The starting design is a 68-residue minibinder of three helices, set against an ArsR family transcriptional regulator from Alphaproteobacteria. All the structures and outcomes here are computed predictions, and none has been tested by experiment.

Target sequence: MSGNVFEGYSDHFDAEVRLVILKALADEPAKAMSDSLIMVVLKEFAVRRSREYLHTQLDWLERQAGAVRLRKAGTAIIAHLTERGQEHLDRDGMIVGIKQPSLPR

Starting binder: SIKRFLRKVRRIYRKNEDDFEEFKKELAEAKKEAAEEVGDDPEELELVKDIADNYYALREMEYEDRNQ

The two are predicted to dock like this:
Amino acid sequence: MSGNVFEGYSDHFDAEVRLVILKALADEPAKAMSDSLIMVVLKEFAVRRSREYLHTQLDWLERQAGAVRLRKAGTAIIAHLTERGQEHLDRDGMIVGIKQPSLPR
Amino acid sequence: SIKRFLRKVRRIYRKNEDDFEEFKKELAEAKKEAAEEVGDDPEELELVKDIADNYYALREMEYEDRNQ
Repeated sequence: MSGNVFEGYSDHFDAEVRLVILKALADEPAKAMSDSLIMVVLKEFAVRRSREYLHTQLDWLERQAGAVRLRKAGTAIIAHLTERGQEHLDRDGMIVGIKQPSLPR
Repeated sequence: SIKRFLRKVRRIYRKNEDDFEEFKKELAEAKKEAAEEVGDDPEELELVKDIADNYYALREMEYEDRNQ
């Protein structure tokens, strides 16, 4: 058994946060958003975690999932939605570790 | 309100894809107006700043990419 019950809860919570991030990026004109504005989005979804937590999720989304690409712009970190991330949102190839988007009717 | 400001900034961002100087001018004007409407609420003033900084960083990055 690779984890404990608290690890399982963390993985599930993380998977939901990751989906929220991808959806927020997809709704933007540039398919991109700064970490500061992503923090605002997460707060609207009752996710009250640190900026360090967000950076951990963004690193995972880039390195493990390939669902975002990160660039520094001054002190900001800009997350760009990739084609792979859009495919997950379109249900055209699921990414393990990101919650599945709801089906349209 | 903050939602109205966000909608306005998104419009300014989309409208000024090719004119970074006009983008900066319109963004600064919208930010000033929003800050005046918010008044003395530090939490809402920070939201105005975060929203404006987001779109400024995006346009600045694009401008620098084109004009290296």

The binder's third helix makes most of the interface, running from Leu47, on the target's helical Val40, past Asn54 and Leu58 to Asp65, which forms a salt bridge with the target's strand residue Arg71. The first helix meets a target loop, Glu28 to Ala30. The glutamate in that loop forms a salt bridge with binder Arg10 and a hydrogen bond with binder Tyr55. Each step makes replacements in the best design so far, the incumbent.

## Step 1: Position 14

Arg14 to Ile changes a first-helix residue that rests on the target's Pro29. In the modelled complex, the variant binds far more favorably than the starting design. Ile14 lies against the same proline, and a compact hydrocarbon probably suits that nonpolar ring better than a flexible, charged chain. Ile14 is carried forward.

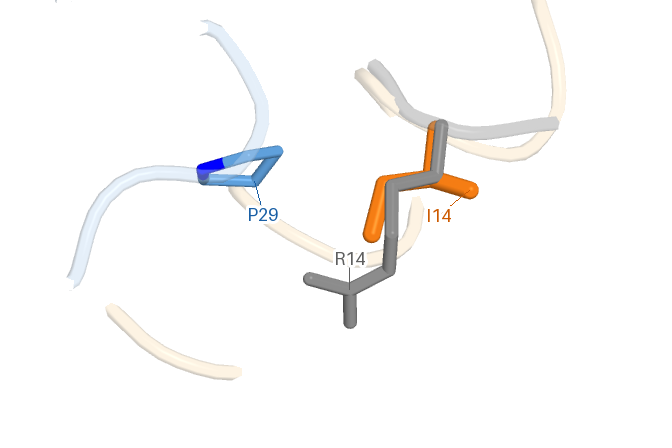
Arg14 to Ile beside target Pro29, with the old side chain gray, the new one orange and the target blue. Each close-up shows one of several predicted models, with close polar atoms joined by dashes; only those that persist from model to model count as bonds in the text.

## Step 2: Positions 47, 51 and 61

Leu47 to Tyr, Ile51 to Val and Met61 to Glu come together on the third helix. Leu47 contacts target Val40, Ile51 grazes target Leu37, and Met61 covers target Arg71 and Ile78. The predicted effect on binding is a large reduction, so the incumbent stays. No reliable pose emerges, and the loss cannot be assigned to any one replacement.

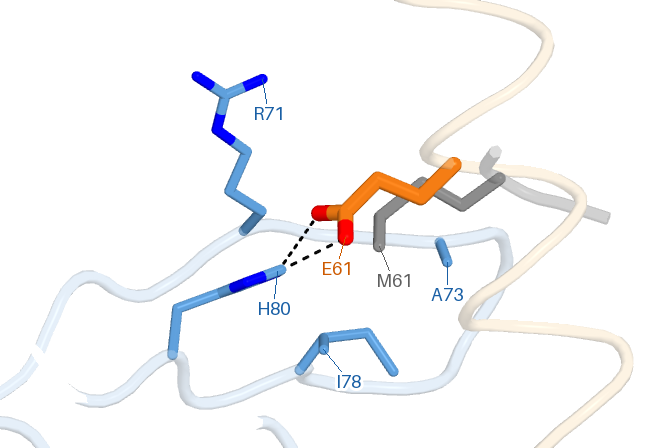
Met61 to Glu with target Arg71, Ala73, Ile78 and His80.

## Step 3: Position 54

Asn54 to Tyr alters the middle of the third helix, where the asparagine hydrogen bonds to target Ser34, including its backbone, and leans on target Leu37. The tyrosine form is predicted to perform far worse than the incumbent and is dropped. Its placement is uncertain, but a large ring plausibly cannot reproduce the small amide's close hydrogen bonds.

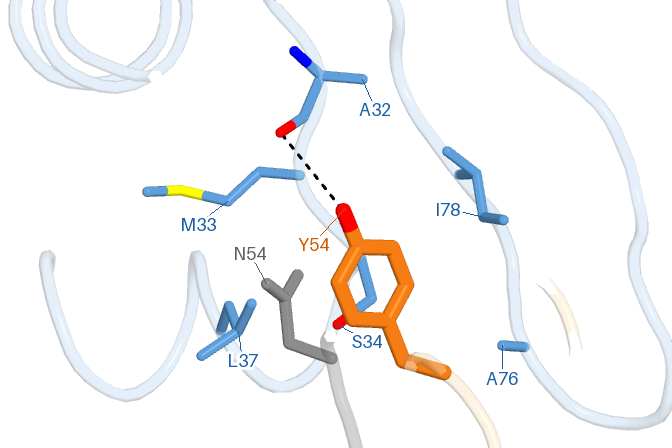
Asn54 to Tyr with target Ala32, Met33, Ser34 and Leu37.

## Step 4: Position 61

Met61 to Tyr puts a ring where methionine lies across the target's strand residues Arg71 and Ile78. Computed affinity falls sharply, and methionine stays. Tyrosine reaches both residues, but the salt bridge from binder Asp65 to Arg71 disappears, suggesting that the ring disturbs this neighboring pair.

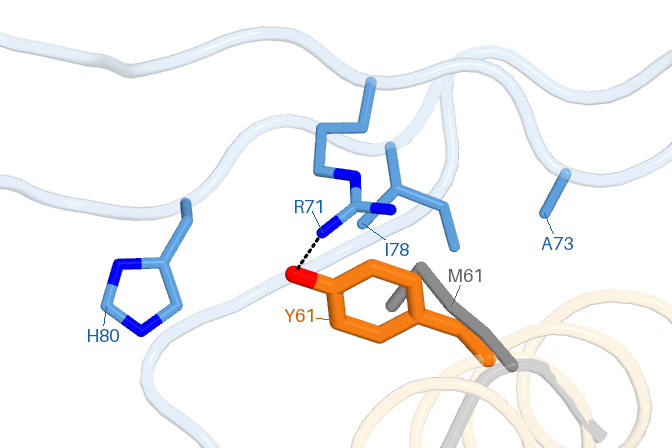
Met61 to Tyr with target Arg71, Ala73, Ile78 and His80.

## Step 5: Positions 14, 57 and 65

This step combines Ile14 to Val, Ala57 to Pro and Asp65 to Asn. On the target, the old residues respectively contact Pro29, brush Ala76 and Ile78, and pair with Arg71. The complex is predicted to form far less readily, and all three are discarded. There is no dependable pose to inspect. Proline could distort the third helix and asparagine removes a salt bridge's charge, but neither effect is isolated.

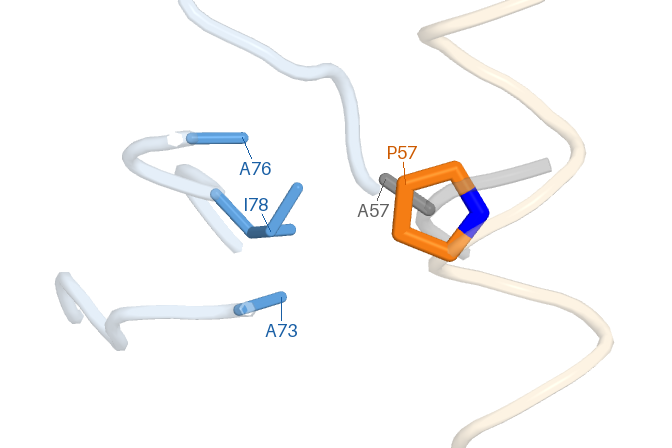
Ala57 to Pro with target Ala73, Ala76 and Ile78.

## Step 6: Position 23

Phe23 to Leu changes a second-helix residue with no persistent target contact. We'd expect binding to be far weaker than the incumbent's, so phenylalanine remains. The variant has no well-defined pose, and interface contacts do not explain the loss. Perhaps the ring supports the binder's own fold.

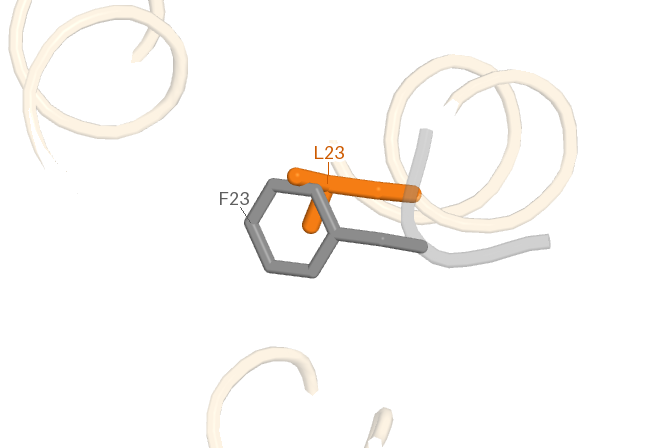
Phe23 to Leu, with no target residue near enough to draw.

## Step 7: Position 13

Tyr13 to Phe removes the hydroxyl from a first-helix ring lying on target Ala30. In the modelled complex, the variant binds about as favorably as the incumbent, which is retained. Phenylalanine keeps the Ala30 contact, although binder Asp50 loses its packing against target Ser36. The hydroxyl seems dispensable.

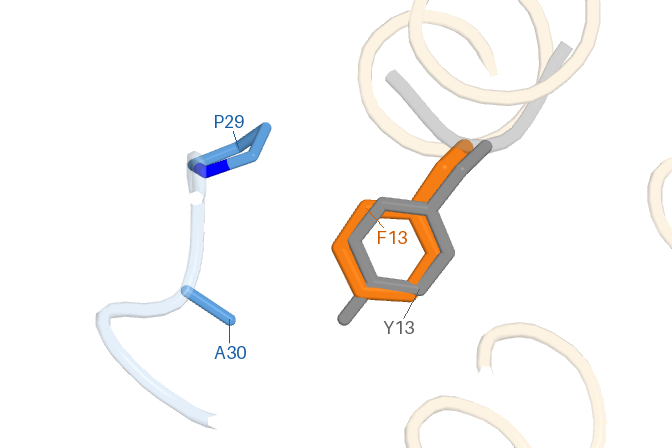
Tyr13 to Phe with target Pro29 and Ala30.

## Step 8: Position 3

Lys3 to Arg preserves a positive charge early in the first helix, where lysine has no lasting hold on the target. The predicted effect on binding is an improvement, and Arg3 joins the incumbent. Arginine makes no consistent target contact either, so the contacts leave this gain unexplained.

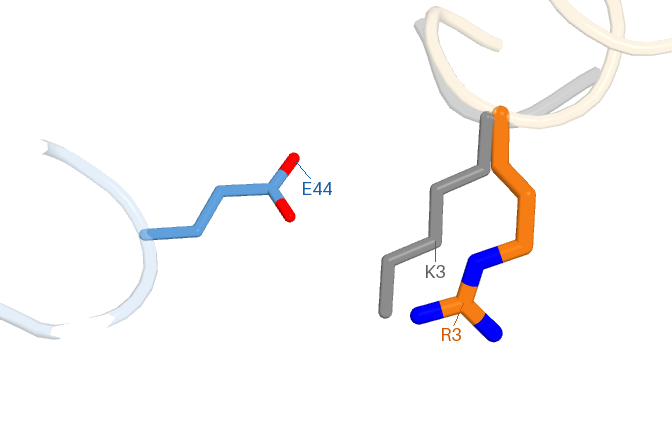
Lys3 to Arg with target Glu44.

## Step 9: Position 57

Ala57 to Asp introduces a charge where the third helix just skims target Ala76 and Ile78. This form is predicted to perform far worse than the incumbent, and alanine stays. Aspartate finds no stable partner, and the binder shifts. Its Tyr13, Ile14 and Leu47 lose their contacts, while its Ser1, Arg3 and Ile51 engage target Glu44, Val41 and Leu37, respectively. The likely cause is the cost of stripping water from a carboxylate beside a nonpolar patch.

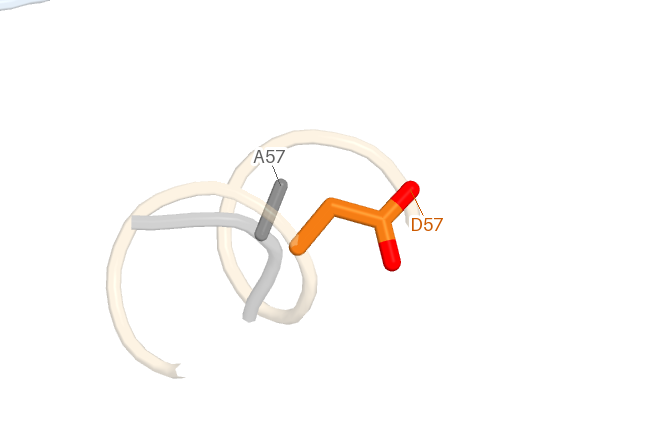
Ala57 to Asp, with the old binder laid onto the new pose and no target residue near enough to draw.

## Step 10: Position 58

Leu58 to Ile reshapes a third-helix side chain seated on the target's strand residues Ala32 and Ile78. Predicted affinity rises, and Ile58 is kept. Its partners are unchanged, so moving the branch closer to the backbone may simply give a better fit to the same hydrophobic surface.

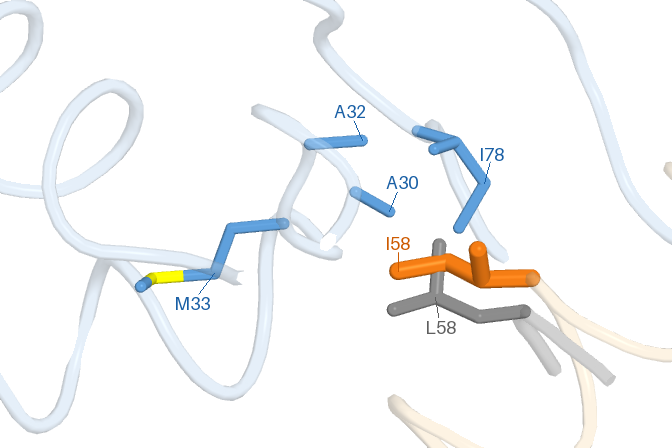
Leu58 to Ile with target Ala30, Ala32, Met33 and Ile78.

## Step 11: Position 61

Met61 to Tyr is now made in a binder carrying Arg3 and Ile58, with methionine still against target Arg71 and Ile78. The complex is predicted to form far less readily, leaving the incumbent in place. Tyrosine contacts Arg71 and hydrogen bonds to it, but leaves Ile78, and binder Asp65 again loses its salt bridge. That loss is common to both tyrosine variants, and a new hydrogen bond apparently does not repay it.

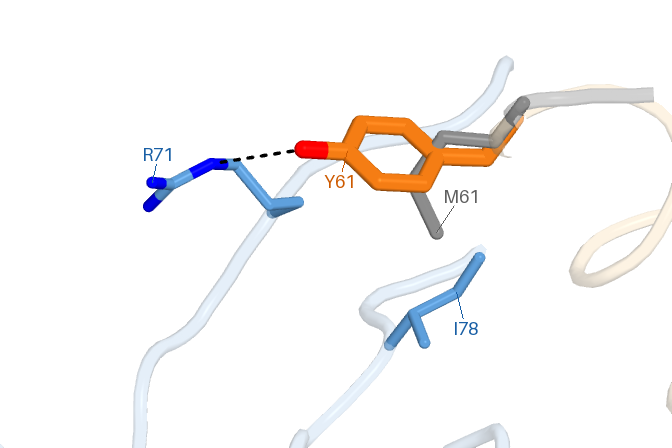
Met61 to Tyr with target Arg71 and Ile78.

## Step 12: Position 62

Glu62 to Asp shortens a third-helix acid that only just reaches target Ala30. We'd expect binding on par with the incumbent's, and Glu62 stays. Aspartate has no regular target contact, which suggests that the glancing one contributes little.

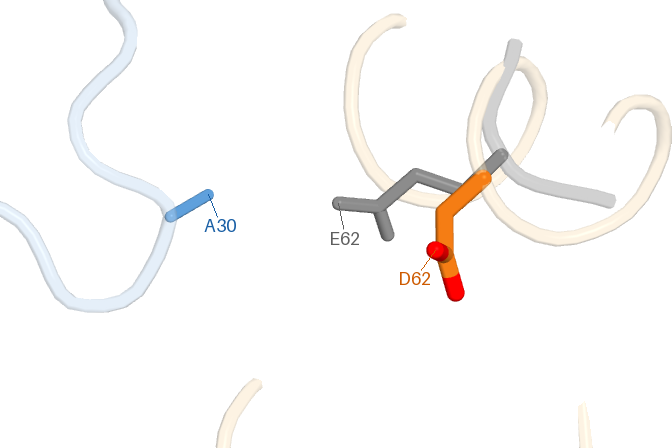
Glu62 to Asp with target Ala30.

## Step 13: Position 58

Ile58 to Phe enlarges the side chain resting on target Ala32 and Ile78. In the modelled complex, the variant binds far less favorably than the incumbent and is set aside. No trustworthy pose is found. Since leucine and isoleucine both fit here, the ring is probably too bulky, hydrophobic though it is.

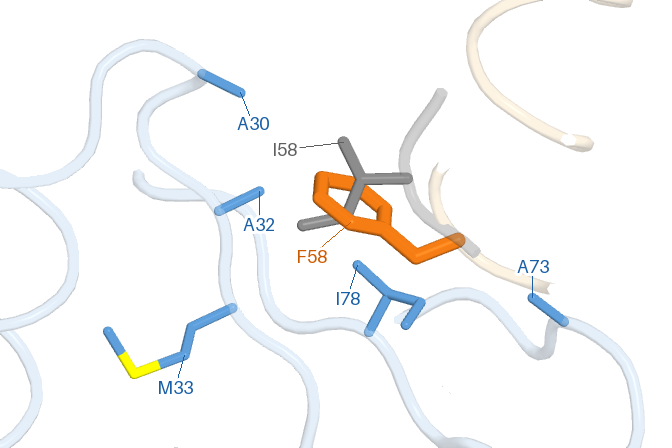
Ile58 to Phe with target Ala30, Ala32, Met33, Ala73 and Ile78.

## Step 14: Position 50

Asp50 to Lys reverses a third-helix charge that, in this incumbent, lightly touches Ser36 and Val40 on the target's helix. The predicted effect on binding is neutral, so Asp50 remains. Lysine touches the same pair just as lightly, and a salt bridge appears between binder Glu43 and target Lys43 without a net benefit. This position seems to tolerate either charge.

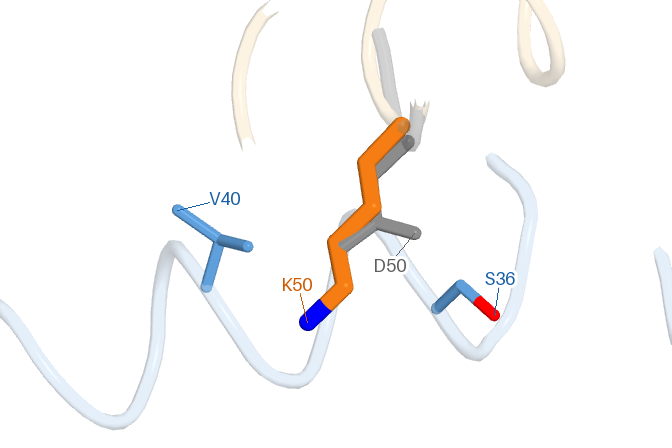
Asp50 to Lys with target Ser36 and Val40.

## Step 15: Position 54

Asn54 to Ser shortens the residue that hydrogen bonds to target Ser34 and nestles against it and Leu37. The serine form is predicted to perform worse than the incumbent and is not kept. The hydrogen bonds and the Leu37 contact survive, and binder Ile58 gains target Met33, but the packing against Ser34 goes. Asparagine probably contributes by filling the space as well as by hydrogen bonding.

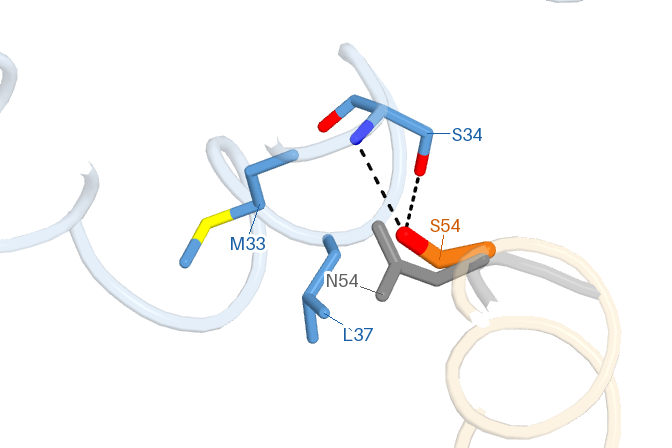
Asn54 to Ser with target Met33, Ser34 and Leu37.

## Step 16: Position 13

Tyr13 to Arg exchanges the ring now covering target Pro29 and Ala30 for a charged chain. Computed affinity falls steeply, and the incumbent stands. Arginine leaves Pro29 and scarcely reaches Ala30, although binder Ile58 picks up target Met33. Given that phenylalanine is tolerated, the ring appears to be what this loop needs.

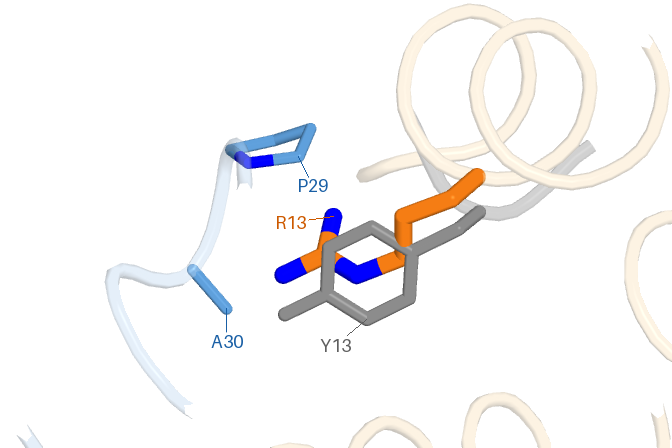
Tyr13 to Arg with target Pro29 and Ala30.

## Step 17: Positions 13, 47 and 61

Tyr13 to Phe, Leu47 to Ile and Met61 to Leu are made together. The old residues sit, respectively, on the target's Pro29 and Ala30, its Val40, and its Arg71 and Ile78. The complex is predicted to form more readily, and all three are carried forward. Those contacts persist, Leu61 adds target Ala73, and binder Glu43 pairs with target Lys43. Leucine may fit the strands better, but no single replacement can take the credit, and Phe13 alone is neutral in step 7.

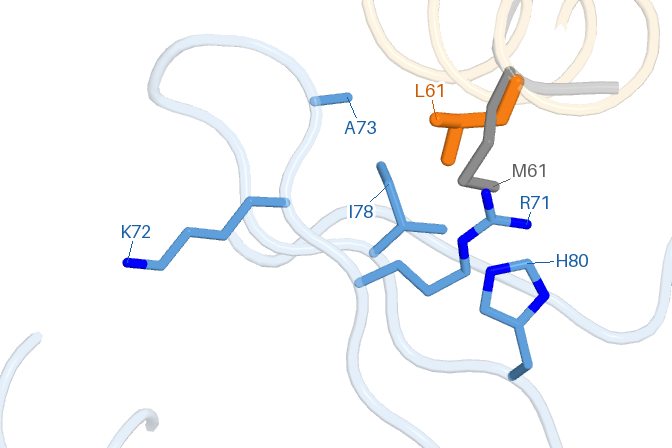
Met61 to Leu with target Arg71, Lys72, Ala73, Ile78 and His80.

## Step 18: Position 54

Asn54 to Phe replaces an amide that now contacts target Met33, Ser34 and Leu37 and hydrogen bonds to Ser34. We'd expect binding to be far weaker than the incumbent's, so asparagine stays. The ring also reaches target Ala32 and Ile78, but the hydrogen bonds vanish and binder Leu61 loses target Ala73 and Ile78. Broader packing apparently cannot offset lost polar bonds and a disturbed neighbor.

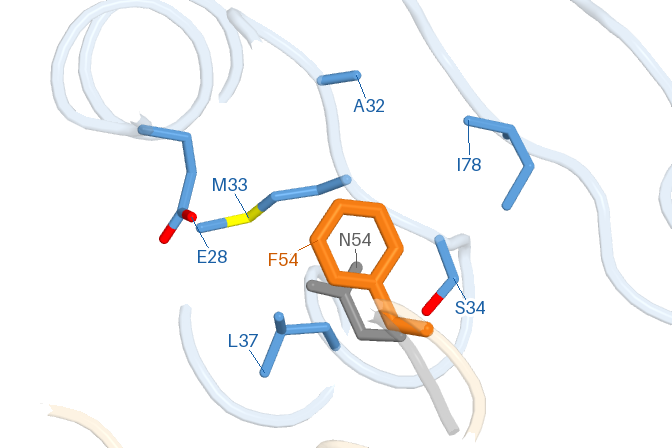
Asn54 to Phe with target Ala32, Met33, Ser34, Leu37 and Ile78.

## The resulting design

The best design is the one from step 17, carrying Arg3, Phe13, Ile14, Ile47, Ile58 and Leu61. It is predicted to bind far better than the start, with a confidently modelled interface.

Final binder: SIRRFLRKVRRIFIKNEDDFEEFKKELAEAKKEAAEEVGDDPEELEIVKDIADNYYAIRELEYEDRNQ

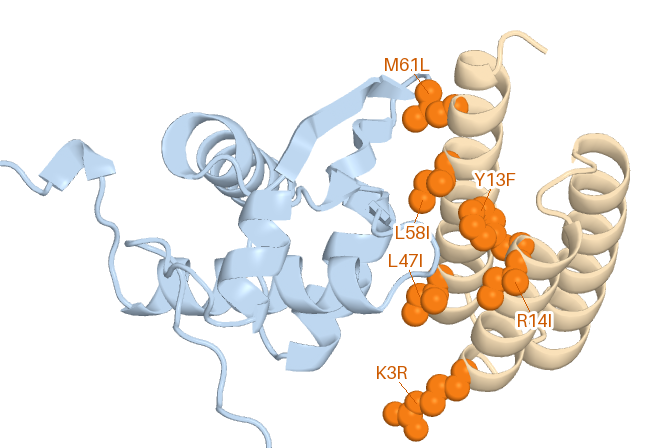
The whole final complex, with the target pale blue, the binder pale orange and side chains that differ from the start as orange spheres.

The predictions favor a polar anchor surrounded by closely fitted nonpolar side chains. The anchor is binder Asn54, hydrogen bonded to target Ser34. The target's loop prefers an aromatic ring at binder position 13 and isoleucine at 14. Along the third helix, medium-sized aliphatic residues suit the surface: Ile47 on target Val40, Ile58 on target Ala32 and Ile78, and Leu61 on target Arg71, Ala73 and Ile78. The favored design also keeps binder Arg10 and Tyr55 on target Glu28, and binder Asp65 on target Arg71.

Binder positions 50 and 62 appear more forgiving, while Arg3 and Phe23 are preferred despite lacking steady target contacts. The predictions argue against aromatic rings at 54, 58 or 61, a shorter serine at 54, arginine at 13, and aspartate in place of the small alanine at 57.